User: The target is a cytochrome c domain-containing protein from Gammaproteobacteria, possibly just one domain of it, and the binder is a nanobody.

Target sequence: MKTILLFSIITLASLTSSNLSAAGDAAAGKASYMICAACHGVKGEGNRGMQSPRLAGQDAWYIASSLKRFKDGTRGANDPVAATMVPMAKMLSDKQIEDVSAYIATL

Starting nanobody: EVQLVESGGGLVQAGGSLGLSCSASGLTFPIAFSGWYRQAPGKQREFVARIISDGIIRYADTVKGRFTISRDNAKNTVYLQMNSLKPEDTAVYYCSSMVLFLGLYWGQGTLVTVSS

Predicted starting complex, target first:
């Protein structure tokens, strides 16, 4: 009486990495930044004459959270200087916000 | 192509009034905000007034209470009413509009001279 052969399932190790919550794509963010540069500078250096603060040297998470708050109306509504950013943030998708924030962090 | 054209500049006596307009043409996307800036000889361009697409307005402290920015969306035109003019208001006045997806546009400027 010969031993029962156990079927070995060779599981193909397809590591489907979940890219949820991955940092934004800085290369894609550069394209979105082109419109920001008109006021914030090509290198994120800011422009006092436009009342546009420096972005260079700021963390991606802070830029992203700020853009989300502009977009949802919880920031800028009662500050006429900051209110300029509300329509700018509203034109960005959630993905573009993450991507442009990653790009800004490289400046 | 997007073009901004200022008009209404000229010579005015101190204490007088002058109205500027800025007409936009070639718009394929909405304007996010428009503003007025000025540059006196030998000085950097400075902010005067801004109007956001949602209607929020800001003035520079030096013009607050004397200048009024307004907008006519049907005509794609932004206005700057300047009252109680002073010699220090003498400058070339530029309009600017941020056109969504396209970027920031400038007019070629209109000279305002306030004599004492």
């Amino acid at each position: 009486m010969k031993t029962i052969l156990l079927f070995s399932i060779i599981t193909l190790a397809s590591l489907t990495s979940s890219n949820l919550s991955a940092a934004g794509d800085a290369a894609a963010g550069k394209a979105s930044y082109m419109i920001c540069a008109a006021c914030h500078g090509v290198k994120g250096e800011g422009n006092r004459g436009m009342q546009s603060p420096r972005l260079a040297g700021q963390d991606a998470w802070y830029i992203a959270s700020s853009l989300k708050r502009f977009k949802d109306g919880t920031r800028g509504a009662n500050d006429p200087v900051a209110a300029t950013m509300v329509p700018m943030a509203k034109m960005l998708s959630d993905k573009q916000i993450e991507d442009v924030s990653a790009y800004i962090a490289t400046l | 192509e997007v073009q901004l054209v200022e008009s209404g500049g000229g010579l005015v006596q101190a204490g007088g009034s002058l109205g500027l307009s800025c007409s936009a043409s070639g718009l394929t996307f909405p304007i996010a905000f428009s503003g007025w800036y000025r540059q006196a000889p030998g000085k950097q361009r400075e902010f005067v007034a801004r109007i956001i697409s949602d209607g929020i307005i800001r003035y520079a402290d030096t013009v607050k209470g004397r200048f009024t920015i307004s907008r006519d969306n049907a005509k794609n035109t932004v206005y700057l009413q300047m009252n109680s003019l002073k010699p220090e208001d003498t400058a070339v006045y530029y309009c600017s509009s941020m056109v969504l997806f396209l970027g920031l546009y400038w007019g070629q400027g209109t000279l305002v001279t306030v004599s004492s």

Where does the nanobody sit?

Model: It covers a mostly helical, largely nonpolar site that includes the target's Ile35, Ala38, Met50, the loop residue Gln51, and a stretch from Pro80 to Met91. All three CDRs and several framework residues take part. Numbering runs sequentially along each chain and follows no antibody scheme. Every structure and binding outcome here is a computer prediction, with nothing measured.

User: The starting nanobody is our working design. How does L104G, in CDR3, compare with it?

Model: It probably underperforms the working design by a wide margin. The binder's Leu104 rests against the target's Ala38. Glycine removes that side chain and allows the backbone more freedom, and the variant cannot be placed reliably on the target. Either the lost nonpolar contact or a looser loop could be responsible.

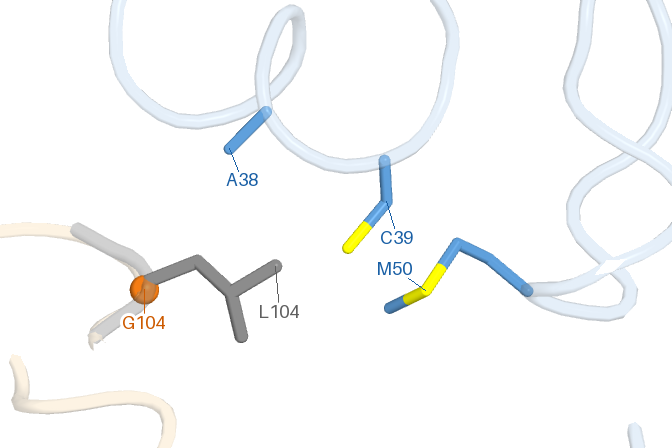
L104G is laid onto the earlier design's pose, with the old side chain in gray, the new residue in orange and the target's Ala38, Cys39 and Met50 in blue. These views use one predicted model apiece and draw its polar contacts as dashes; the text follows the consensus of the predictions, so the two can differ.

User: Would the L104S variant bind less well than the working design?

Model: Yes, it is predicted to bind far less well. Serine is short and polar, a poor stand-in for the leucine that reaches the methyl group of the target's Ala38. The pose is again uncertain, so its new contacts are unknown.

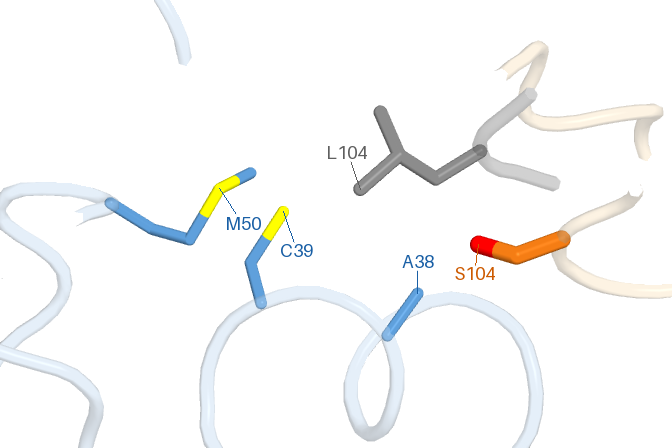
L104S is shown near the target's Ala38, Cys39 and Met50.

User: Is L104M beneficial, detrimental or neutral?

Model: Detrimental in the prediction, plainly so, though less than glycine or serine. Methionine keeps nonpolar bulk, which may soften the loss, but it is unbranched and more flexible than leucine. With no dependable pose, it is unclear whether it still meets the target's Ala38.

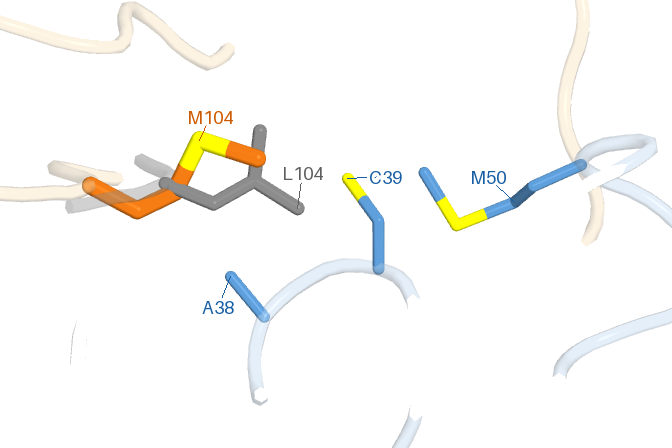
L104M is shown with the target's Ala38, Cys39 and Met50.

User: True or false: L104Q makes the nanobody a weaker binder.

Model: True, its predicted binding becomes much weaker, and its placement is doubtful. Glutamine is about as long as methionine but ends in a polar amide. That suggests length alone cannot replace leucine's greasy contact with the target's Ala38. Leu104 stays.

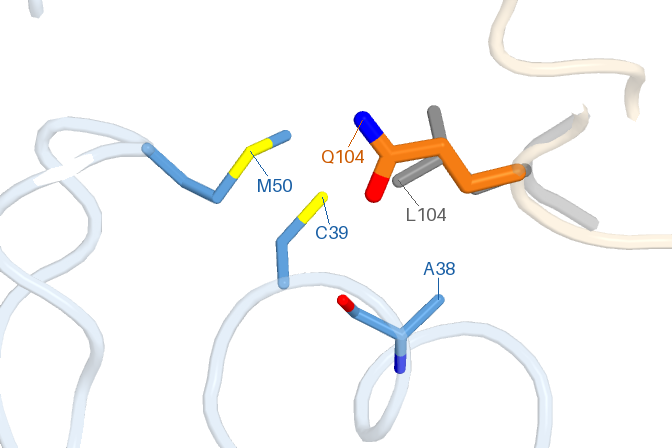
L104Q is laid onto the earlier design's pose beside the target's Ala38, Cys39 and Met50.

User: How does I56V, in CDR2, compare with the working design?

Model: It probably matches it. The binder's Ile56 lies against the target's Pro80 and Ala83, and valine, one carbon smaller, reaches both as well. The extra carbon seems to add little here. With no gain, the working design keeps isoleucine.

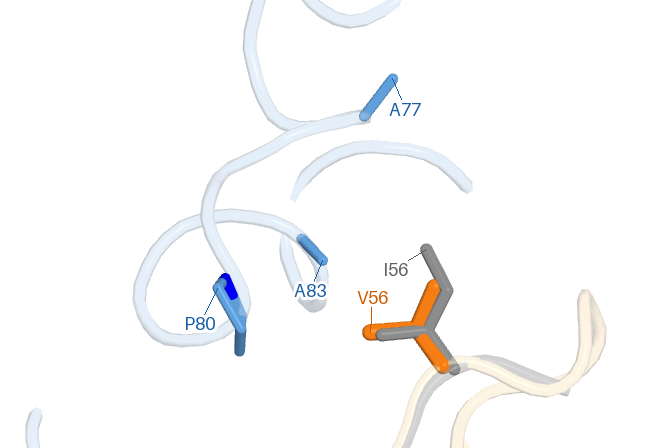
I56V is shown near the target's Ala77, Pro80 and Ala83.

User: Would F101P, in CDR3, bind less well than the working design?

Model: No, it is predicted to bind far better. The binder's Phe101 leans on the target's Met91, whereas proline only grazes Met91 and Ile35. Next door, the binder's Leu100 gains a contact with the target's Met88. Proline restricts the backbone, so it may hold the loop in a shape that seats Leu100 better, a benefit that would come from conformation more than direct contact. F101P joins the working design.

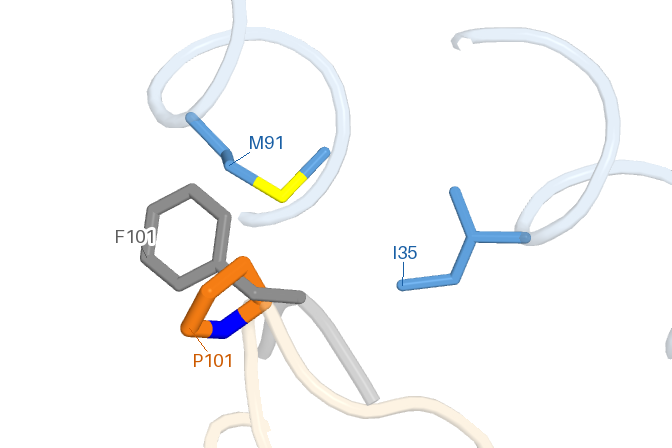
F101P is shown with the target's Ile35 and Met91.

User: Which label fits L104A in that CDR3: beneficial, detrimental or neutral?

Model: Detrimental, with a large predicted loss. Alanine is nonpolar, but it probably falls short of the target's Ala38, which leucine touches, and no trustworthy pose emerges. Taken with the other substitutions here, this suggests the position needs both size and nonpolar character, preferably in leucine's shape.

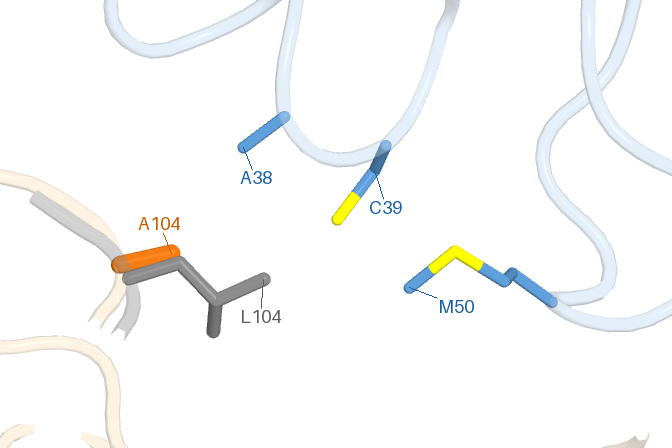
L104A is shown beside the target's Ala38, Cys39 and Met50.

User: True or false: L100K, in CDR3, weakens binding.

Model: True, predicted binding becomes far weaker. In the working design, the binder's Leu100 nestles among the target's Ile35, Pro87, Met88 and Met91, all nonpolar. Lysine would bring a charge into that patch, where shedding its surrounding water is costly. That is a plausible cause, although the variant's pose is too uncertain to confirm it.

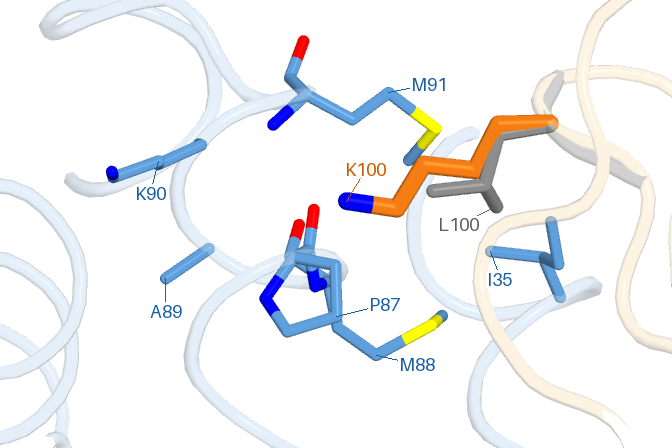
L100K is laid onto the earlier design's pose near the target's Ile35, Pro87, Met88 and Met91.

User: How does R58Y, in CDR2, measure up against the working design?

Model: It probably outperforms it, by a clear margin. The binder's Arg58 hydrogen-bonds to the target's Gln51 and lies along Pro80 and Val81. Tyrosine gives up the hydrogen bond and keeps both nonpolar contacts. A flat ring may suit proline and valine better than a flexible, charged chain does, enough to outweigh the lost bond. R58Y is carried forward alongside F101P.

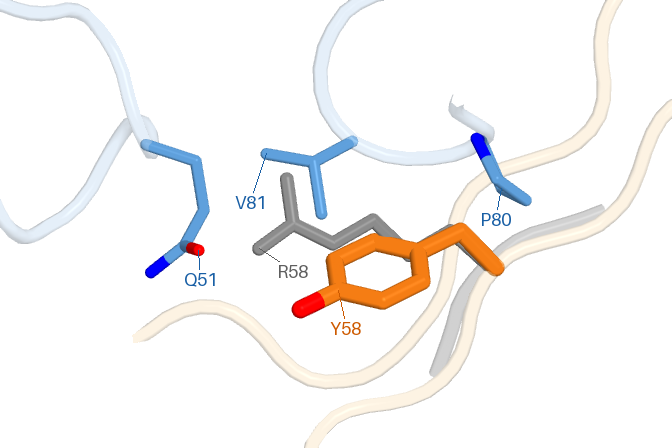
R58Y is shown with the target's Gln51, Pro80 and Val81.

User: Would F33S, in CDR1, bind less well than the working design?

Model: Yes, far less well, according to the prediction. The ring of the binder's Phe33 sits against the target's Thr84 and Met88. Serine replaces it with a small polar group, probably leaving a gap, and the nanobody no longer has a convincing position on the target.

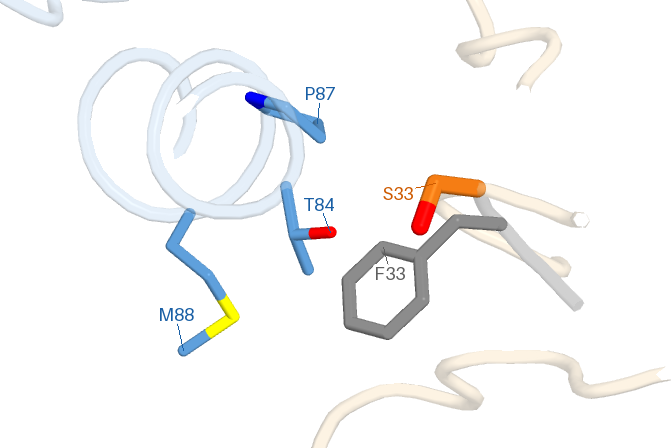
F33S is shown near the target's Thr84, Pro87 and Met88.

User: And F33W: beneficial, detrimental or neutral?

Model: Detrimental, with a plain drop in predicted binding. Tryptophan keeps the target's Thr84 but trades Met88 for Cys39. The binder's Arg50 loses its hydrogen bond to the target's Met50 backbone and gains one to Gln51, while the binder's Ile52 loses touch with Pro87. The larger ring appears to fit only by unsettling its neighbors.

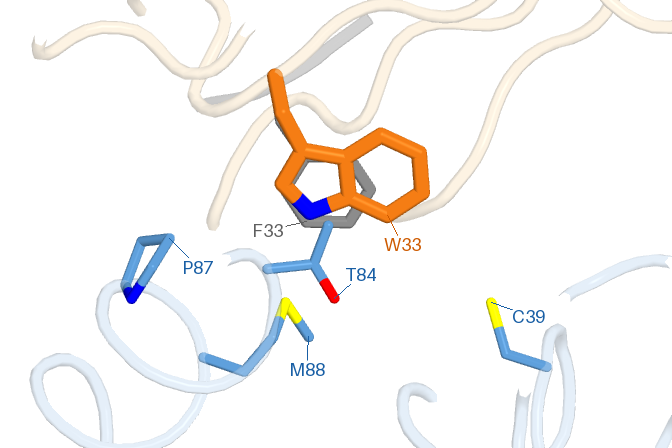
F33W is shown with the target's Cys39, Thr84, Pro87 and Met88.

User: True or false: F33L makes the nanobody a weaker binder.

Model: True, it is expected to become much weaker. Leucine still touches the target's Thr84 but misses Met88 in this model. It is nonpolar like phenylalanine, so the loss suggests that the ring's size or flat shape also matters.

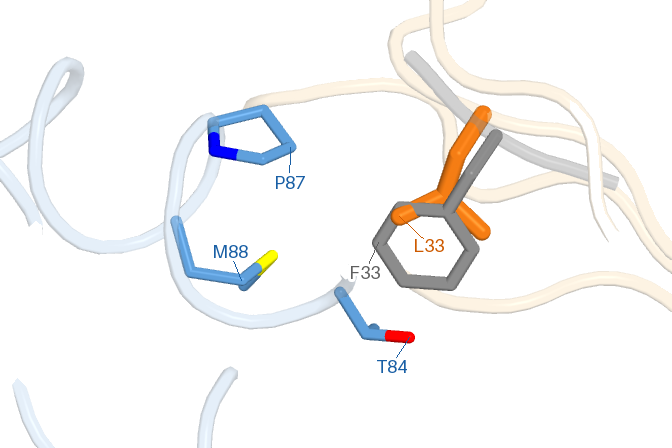
F33L is shown beside the target's Thr84, Pro87 and Met88.

User: How does F33H compare with the working design?

Model: It probably underperforms it by a long way. Histidine also keeps the target's Thr84 and loses Met88. It offers a flat ring, but one that is smaller and more polar than phenylalanine's, and likely a poorer partner for methionine. Phe33 stays.

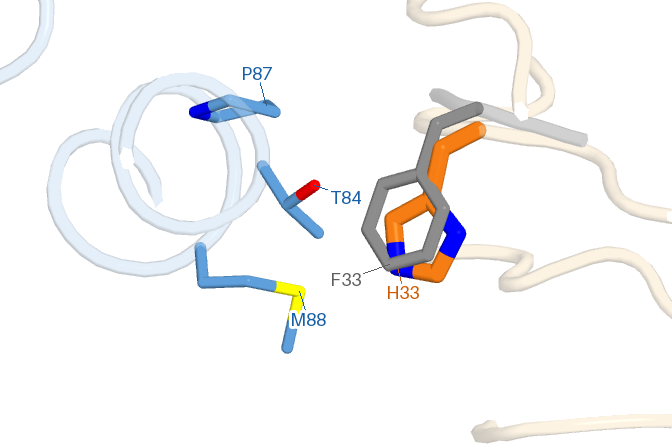
F33H is shown with the target's Thr84, Pro87 and Met88.

User: Would I52V, in CDR2, bind less well than the working design?

Model: No, it is predicted to bind clearly better. Valine keeps isoleucine's contacts with the target's Ala83, Thr84 and Pro87, and the binder's Arg50 gains a hydrogen bond to the backbone of the target's Val81. The smaller side chain may let CDR2 settle more comfortably against this helix. The working design now carries F101P+R58Y+I52V.

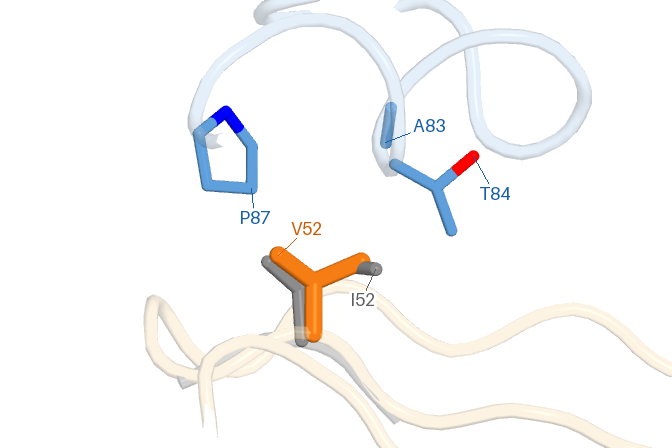
I52V is shown against the target's Ala83, Thr84 and Pro87.

User: Is A32Y, in CDR1, beneficial, detrimental or neutral?

Model: Detrimental, and heavily so in the prediction. The binder's Ala32 meets the target's Pro87 with just a methyl group. Tyrosine is far bulkier and may not fit so close to the helix, but the variant cannot be positioned with any certainty, so crowding remains an inference.

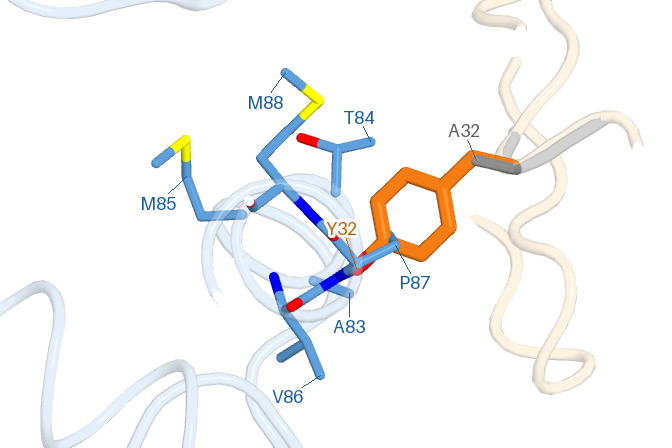
A32Y is laid onto the earlier design's pose beside the target's helix from Ala83 to Met88.

User: True or false: F33Y, in CDR1, weakens binding.

Model: True, the computed binding is far weaker. Tyrosine keeps both of phenylalanine's partners, the target's Thr84 and Met88, but the binder's Arg50 loses its hydrogen bond to the target's Met50 backbone, as it does with tryptophan. The added hydroxyl may be hard to accommodate and may disturb that neighbor.

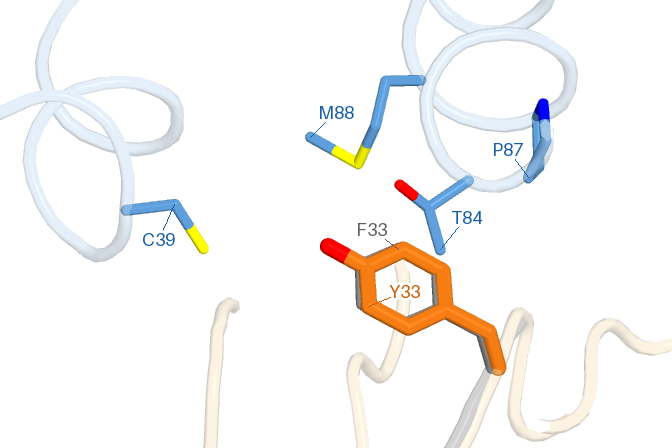
F33Y is shown with the target's Cys39, Thr84, Pro87 and Met88.

User: How does F33L compare at this step, now that the working design has Val52?

Model: It probably underperforms again, by a large margin. This time leucine reaches both Thr84 and Met88 on the target. The binder's Arg50 swaps its hydrogen bond to the Val81 backbone for one to Thr84, and its Leu100 picks up Ile35, while its Val52 loses Ala83 and Thr84. Since leucine fares poorly with or without Met88, that contact alone cannot explain the preference for phenylalanine. The ring may also help to position CDR2.

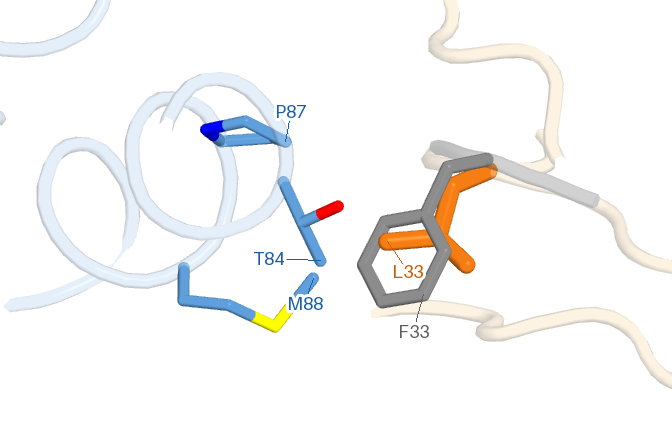
F33L is shown near the target's Thr84, Pro87 and Met88.

User: Would F33Q bind less well than the working design?

Model: Yes, it is expected to bind far less well. Glutamine puts a flexible, polar chain where a rigid ring meets the target's Thr84 and Met88. Its pose is unreliable, but the outcome fits a need for a nonpolar ring of phenylalanine's size.

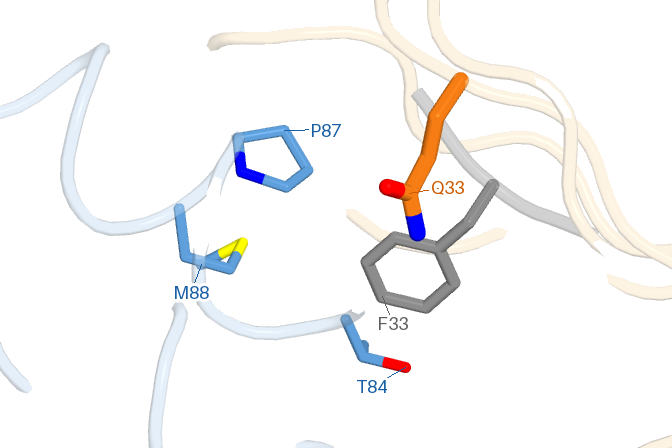
F33Q is shown beside the target's Thr84, Pro87 and Met88.

User: Which design is best overall?

Model: The one with I52V+R58Y+F101P. It is predicted to bind far better than the starting nanobody, and its interface is modelled with confidence.

Final nanobody: EVQLVESGGGLVQAGGSLGLSCSASGLTFPIAFSGWYRQAPGKQREFVARIVSDGIIYYADTVKGRFTISRDNAKNTVYLQMNSLKPEDTAVYYCSSMVLPLGLYWGQGTLVTVSS

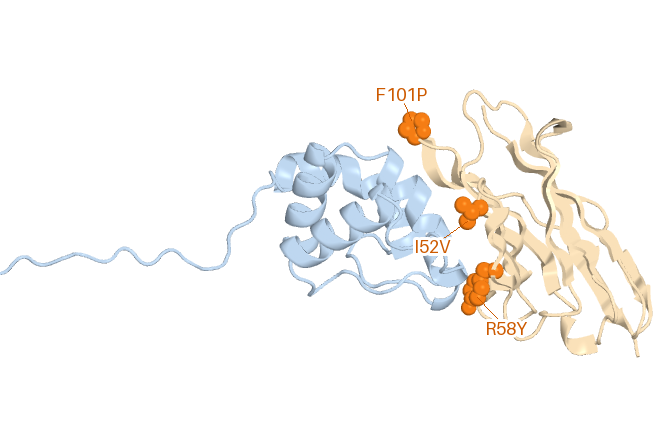
The whole final complex is shown with the target in pale blue, the binder in pale orange and the side chains that differ from the start as orange spheres.

User: What does this target want from a binder?

Model: The predictions favor closely fitted nonpolar side chains. On the binder, that means Phe33 against the target's Thr84 and Met88, Leu104 against Ala38, and Leu100 against Pro87, Met88 and Met91. They also favor a small Ala32 beside Pro87, and proline at 101, apparently to shape CDR3.

In CDR2, they favor valine at 52 along the target's Ala83, Thr84 and Pro87, and tyrosine at 58 over Pro80 and Val81, where it also touches Gln51 in the final model. Position 56 accepts isoleucine or valine.

Other contacts go untested. The binder's Arg50 hydrogen-bonds to the backbone of the target's Met50 and Val81, and its Met98 meets Ile35 and Met88. In the framework, Tyr37 and Trp106 touch the target's Met50, while Phe47 lies against Gln51 and makes a backbone hydrogen bond with Gly49.

The predictions argue against a charge at 100, a bulky ring at 32, and small, polar or unbranched replacements at 104. At 33 they disfavor every alternative tried, even those closest to phenylalanine.